The target is a PIN domain-containing protein from Cyanophyceae.

Target sequence: MITDKVVIDSSVAIKWFIAQDYSLEANKILDAYQSQEITLIAPDLIYAEIGNIVWKIQRFQGLTNQDAEMIIDLFQQIQLKIFPADELLKDAYQFAVNYQRTVYDSLYLALSIRENCKFITADAKLYNAIYPKIQNIQLIKDWI

Starting nanobody, numbered sequentially along the chain: EVQLVESGGGLVQAGGSLRLSCVASGITSSSSSRAWYRQPPGNERDWVATILGSFRQYADSVKGRFTVSRDNAKNTLYLQMNSLEPEDTATYYCWDHYRQIWGQGTLVTVSS

Folding the sequences together gives this model.
Amino acid sequence: MITDKVVIDSSVAIKWFIAQDYSLEANKILDAYQSQEITLIAPDLIYAEIGNIVWKIQRFQGLTNQDAEMIIDLFQQIQLKIFPADELLKDAYQFAVNYQRTVYDSLYLALSIRENCKFITADAKLYNAIYPKIQNIQLIKDWI
Amino acid sequence: EVQLVESGGGLVQAGGSLRLSCVASGITSSSSSRAWYRQPPGNERDWVATILGSFRQYADSVKGRFTVSRDNAKNTLYLQMNSLEPEDTATYYCWDHYRQIWGQGTLVTVSS
């Protein structure tokens, strides 16, 4: 059985562990995944990005080591379907050149196009730079 | 098993202050992300503030006016609201993010 696929990035995933603006919408995406209504996919870069976000919070904003480790463990338990960056690199590089975005952001775009699915992000600057030229991208606030 | 109960809401004049409390009962963990949300009349719930350990984060609309804190001995989360404005009128909810549990809410009405 084929379920709808959704690409998410770290701007969405962090909202599962730290209550922020649009965390309720992010939780609906996680609920849909846990109910097997959708499949969550991402480039392997997402692990480094979550790690760096948590590290910055711990270093500069007072998160304890135990809380940081718990967030990392909880994220790994979600078991996203992961795509290696090397398989996406050629397409991501072309998007980075064409849309003047980083290769990092472009990995997510390349994956969503390759898998013919939505890319959900909480990064409004990324969304505004790409939409409507690439219509696969959607802001988390508009999910549902 | 875990319950959140808010209190401290009421009617206050613009410019005034209120302190909301959220008492957690049942088996609790100090490592949960806790938050305050508010629901203005006829609107969706909006995020207000988050506390996780020493980390605190606030919505732009309340920065400098609201302060979140906790008392671990009492399992209580606080929201100190200063310089209240009529647009702060809402039902305020306590949220345990990891357990996805809401409190019942406490109404804050700010009159002009």

Every structure and outcome here was computed, and none was measured.

The first design carried F55W in CDR2, where the phenylalanine lay against target I57 and Q61. After this edit, the binder showed a predicted loss in affinity relative to the starting sequence, which remained the reference. The model could not place the variant reliably. The larger indole may have fitted poorly beside those residues.

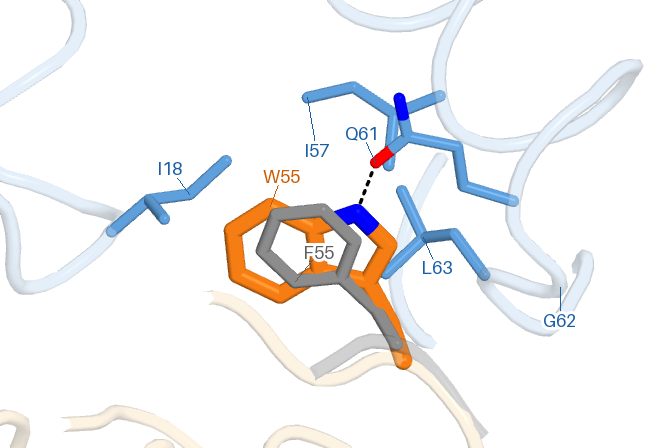
F55W near target I18, I57, Q61, G62 and L63, with the old side chain gray, the new one orange and the target's residues blue. The close-ups each come from a single predicted structure, whose polar contacts are dashed; only those that persist from model to model count as bonds in the text.

Next came Y98E in CDR3. The tyrosine hydrogen-bonded to the backbone of target F17 and rested on F17 and M70. With the glutamate in place, the binder underperformed the reference in prediction, and its pose was uncertain. A charged carboxylate was probably a poor substitute for a ring on this nonpolar patch.

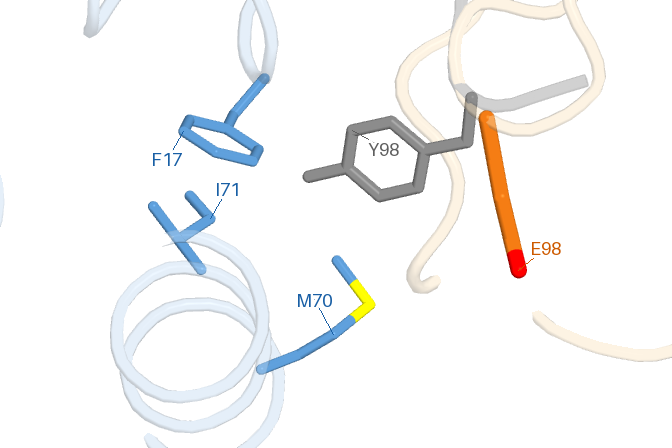
Y98E with target F17, M70 and I71.

S31D/H97N changed CDR1 and CDR3 together. Binder S31 only grazed target D67 and M70, whereas H97 hydrogen-bonded to the backbone of target K15 and W16 and lay along W16, F17, I18 and A19. Modelled with the target, the variant seemed a weaker binder, with no dependable pose. The smaller asparagine may have covered less of that stretch, or the aspartate may have repelled target D67; this design could not separate the two.

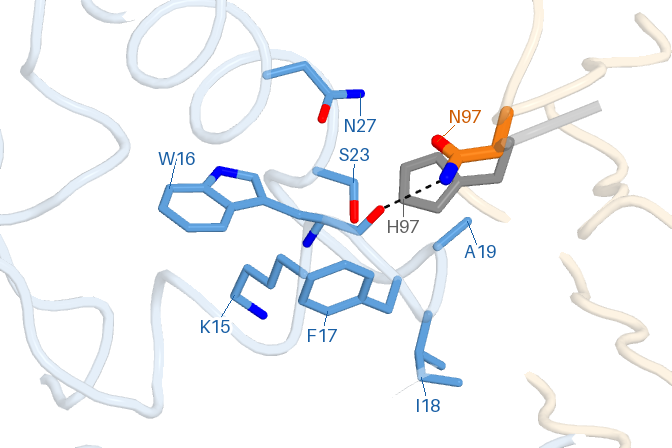
H97N beside target K15 through A19, S23 and N27.

F55Y added a hydroxyl to the ring that touched target I57 and Q61. The edit brought a predicted gain in affinity and became the reference. Y55 kept those neighbours, also reached target I18 and L63, and formed a backbone-to-backbone hydrogen bond with target G62. Binder T50 also settled against target A19. Tyrosine probably seated the loop more snugly without the bulk of tryptophan.

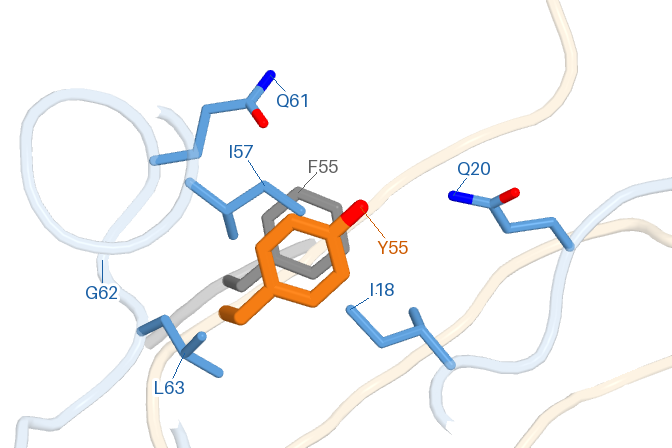
F55Y among target I18, Q20, I57, Q61, G62 and L63.

H97M replaced the histidine that bonded to the target's K15 and W16 backbone and covered W16 through A19. With it in place, the binder matched the reference in predicted affinity, and H97 was retained. Methionine lost the hydrogen bonds but covered the same residues, while binder W95 came against target A19. Nonpolar contact apparently made up for the missing bonds.

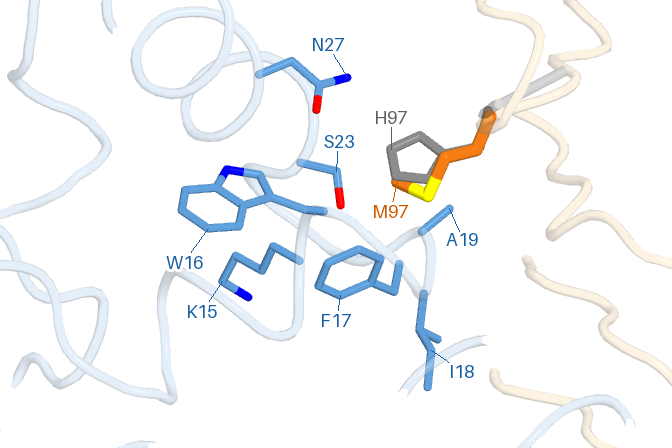
H97M with target K15 through A19, S23 and N27.

S33M/Y98W altered the CDR1 serine that hydrogen-bonded to the backbone of target A19, along with the tyrosine on target F17 and M70. The modelled variant appeared to be a much stronger binder and became the reference. M33 gave up the hydrogen bond and leaned on target I18. W98 kept the tyrosine's contacts, including the bond to the F17 backbone, and extended to target I71 and L74. Both edits added nonpolar contact, so this design alone could not assign the credit.

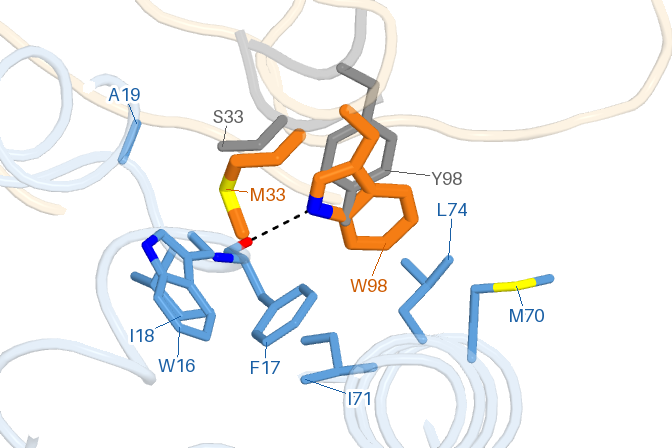
S33M/Y98W with target W16 through A19, M70, I71 and L74.

Y55T put a short, branched side chain where the ring met target I18, I57, Q61 and L63. After this edit, predicted affinity fell far below the reference, and no reliable pose emerged. Threonine offered a hydroxyl but presumably lacked the reach and flat surface needed to span those residues.

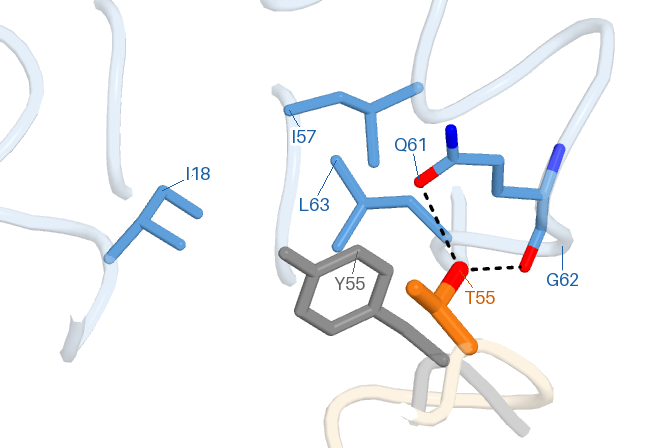
Y55T beside target I18, I57, Q61, G62 and L63.

M33S restored serine in place of the methionine on target I18, leaving W98 intact. The binder was predicted to perform about as well as the reference, which kept M33. Serine touched I18 too and regained the bond to the target's A19 backbone, while binder S54 rearranged its contact with target G62. Since the methionine proved dispensable, Y98W most likely accounted for the earlier large gain.

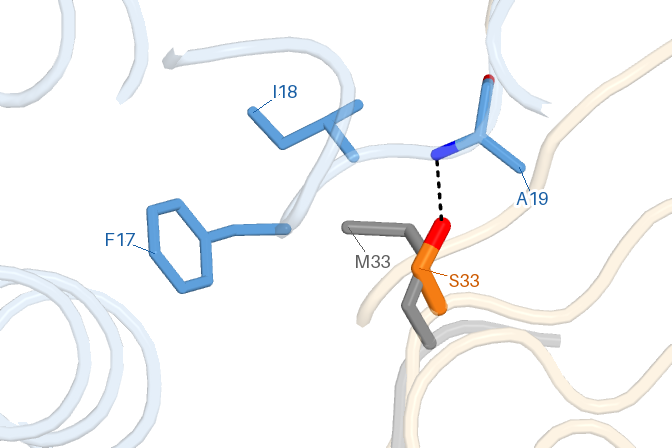
M33S with target F17, I18 and A19.

M33S/R99K again removed the methionine from target I18 and also changed a CDR3 arginine that had no lasting target contact. In the model, this variant seemed a weaker binder than the reference. S33 bonded to the backbone of target A19, and K99 found no steady partner. M33S alone had been neutral, which pointed to R99K or the combination, but the contacts did not explain the loss.

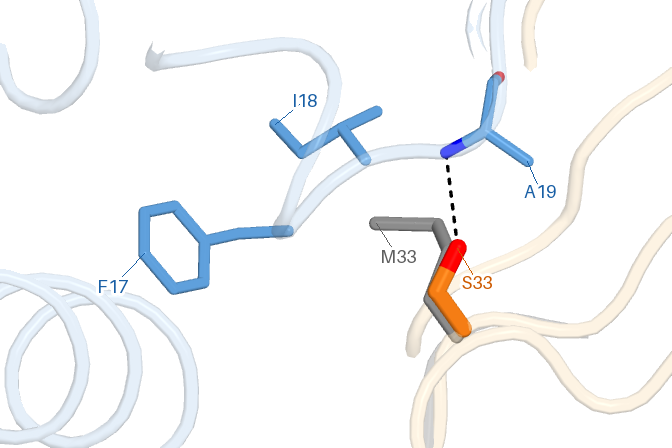
The M33S edit of M33S/R99K, with target F17, I18 and A19.

A35P changed an alanine at the end of CDR1 that just brushed target A19. The edit caused a large predicted loss in affinity relative to the reference. Proline did press against A19, but binder S54 lost its hydrogen bond to the backbone of target G62. With its constrained backbone and no amide hydrogen, proline may have distorted the strand supporting the binding surface.

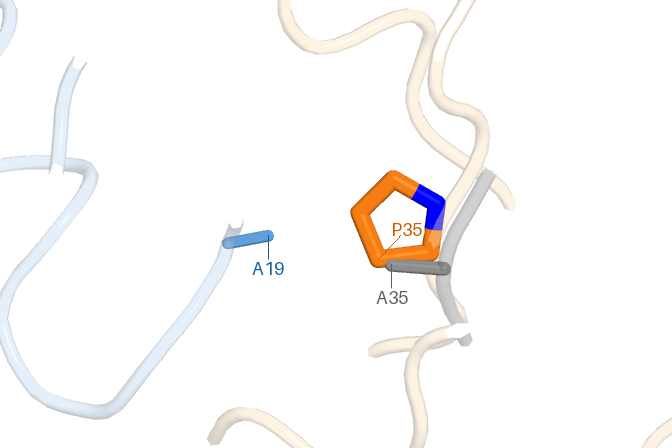
A35P next to target A19.

A35R/Y55F replaced the same alanine near target A19 and removed the hydroxyl from the ring on target I18, I57, Q61 and L63. With both edits in place, the binder was predicted to underperform the reference by a wide margin, and could not be placed with confidence. Y55F undid an earlier gain, and arginine may have been too large for the space beside A19. Their shares of the loss were unresolved.

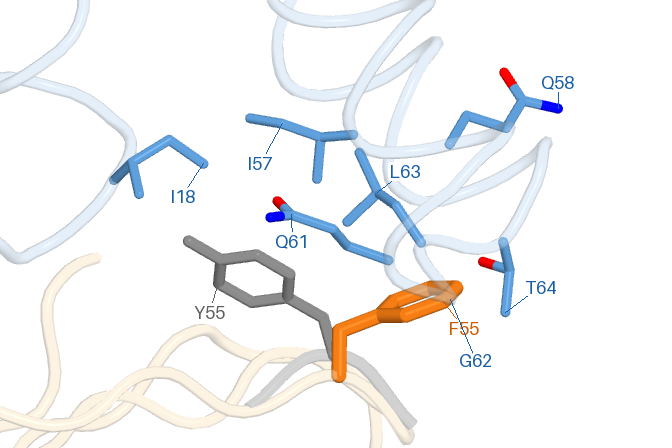
Y55F, with the variant laid onto the earlier design's pose, near target I18, I57, Q58 and Q61 through T64.

Q100R changed a CDR3 glutamine that made only glancing contact with target N27 and D31. The modelled variant appeared to bind more strongly and became the reference. R100 lay against N27 and formed a salt bridge with the target's D31. Its length and positive charge probably secured this acidic edge of the site, even though binder S54 lost its bond to the target's G62 backbone.

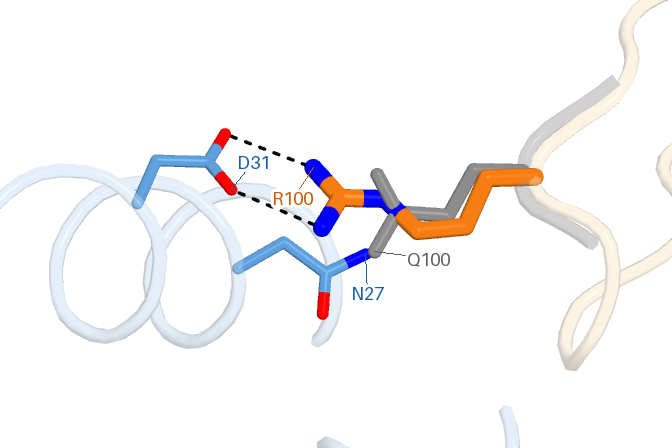
Q100R with target N27 and D31.

S31D/Q57S followed. Binder S31 now hydrogen-bonded to target D67, while Q57 in CDR2, initially bonded to target Q20, no longer had a steady partner. After these edits, predicted affinity was on a par with the reference, which stayed unchanged. Neither new residue held a target contact, so the bond to D67 seemed expendable. This also cast suspicion on H97N in the earlier S31D/H97N design, although the background sequence differed.

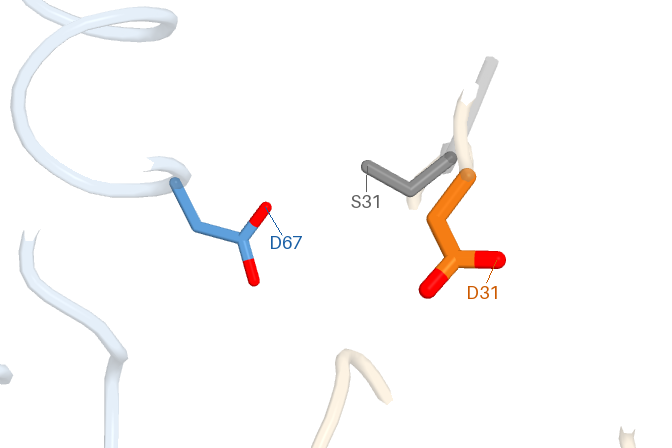
S31D near target D67.

T28I/S29L made CDR1 more hydrophobic at positions with no persistent target contact. With these edits in place, the binder was computed to match the reference, and they were not kept. Neither new side chain engaged the target, so the added nonpolar surface presumably had nothing to bury against.

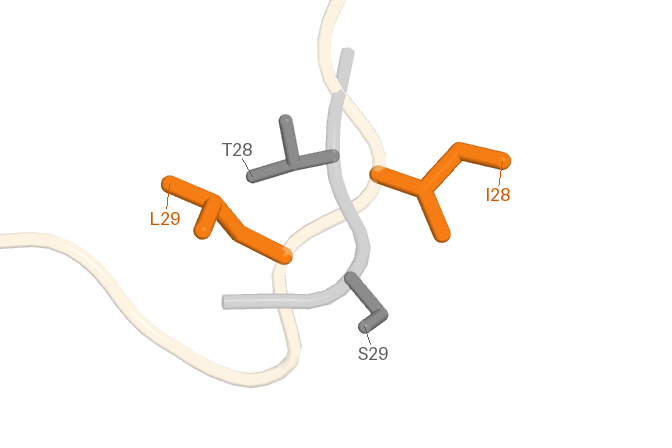
T28I/S29L, with no target residue close enough to be drawn.

Q57S alone shortened the glutamine that lacked a stable target contact. Modelled in the complex, the variant seemed no different as a binder and was not carried forward. Serine was equally unengaged, and a new contact between binder T50 and target A19 brought no evident benefit. Together with S31D/Q57S, this suggested that S31D was also roughly neutral.

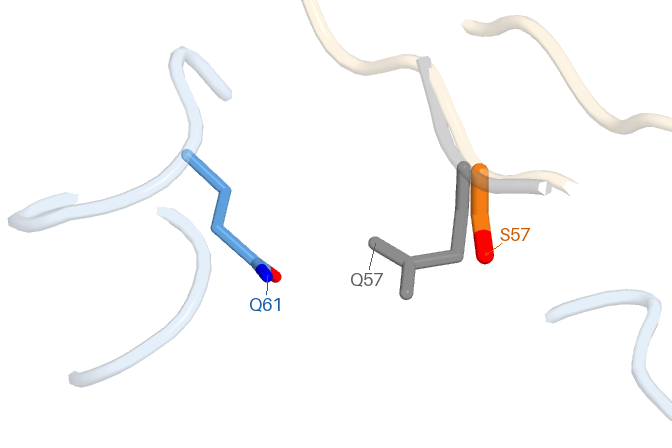
Q57S near target Q61.

The best design overall was S33M/F55Y/Y98W/Q100R, with a confidently modelled interface and far stronger predicted binding than the start.

Final sequence: EVQLVESGGGLVQAGGSLRLSCVASGITSSSSMRAWYRQPPGNERDWVATILGSYRQYADSVKGRFTVSRDNAKNTLYLQMNSLEPEDTATYYCWDHWRRIWGQGTLVTVSS

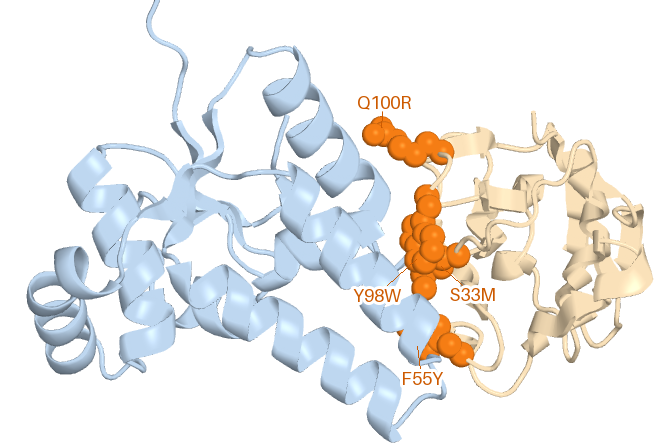
The whole final complex, with the target pale blue, the binder pale orange and the side chains that differ from the start as orange spheres.

The predictions favored a binder that gripped the target's K15 to D21 stretch and covered the nonpolar patches beside it. Binder position 98 did best with a large aromatic, tryptophan, spanning target F17, M70, I71 and L74. Position 55 preferred tyrosine against target I18, I57 and Q61, and position 100 benefited from arginine paired with target D31. Position 97 accepted histidine or methionine along target W16 through A19, and position 33 accepted serine or methionine. The final interface also included binder W47 and T50 bonding to the target's A19 backbone, L52 on target L63 and D67, and Y37 and W102 on target L24, although none was varied.

The predictions disfavored glutamate at binder position 98, tryptophan or threonine at 55, and proline at 35. Arginine at 35, asparagine at 97 and lysine at 99 were suspect, but appeared only alongside other edits. The substitutions tried at binder positions 28, 29, 31 and 57 offered no predicted advantage.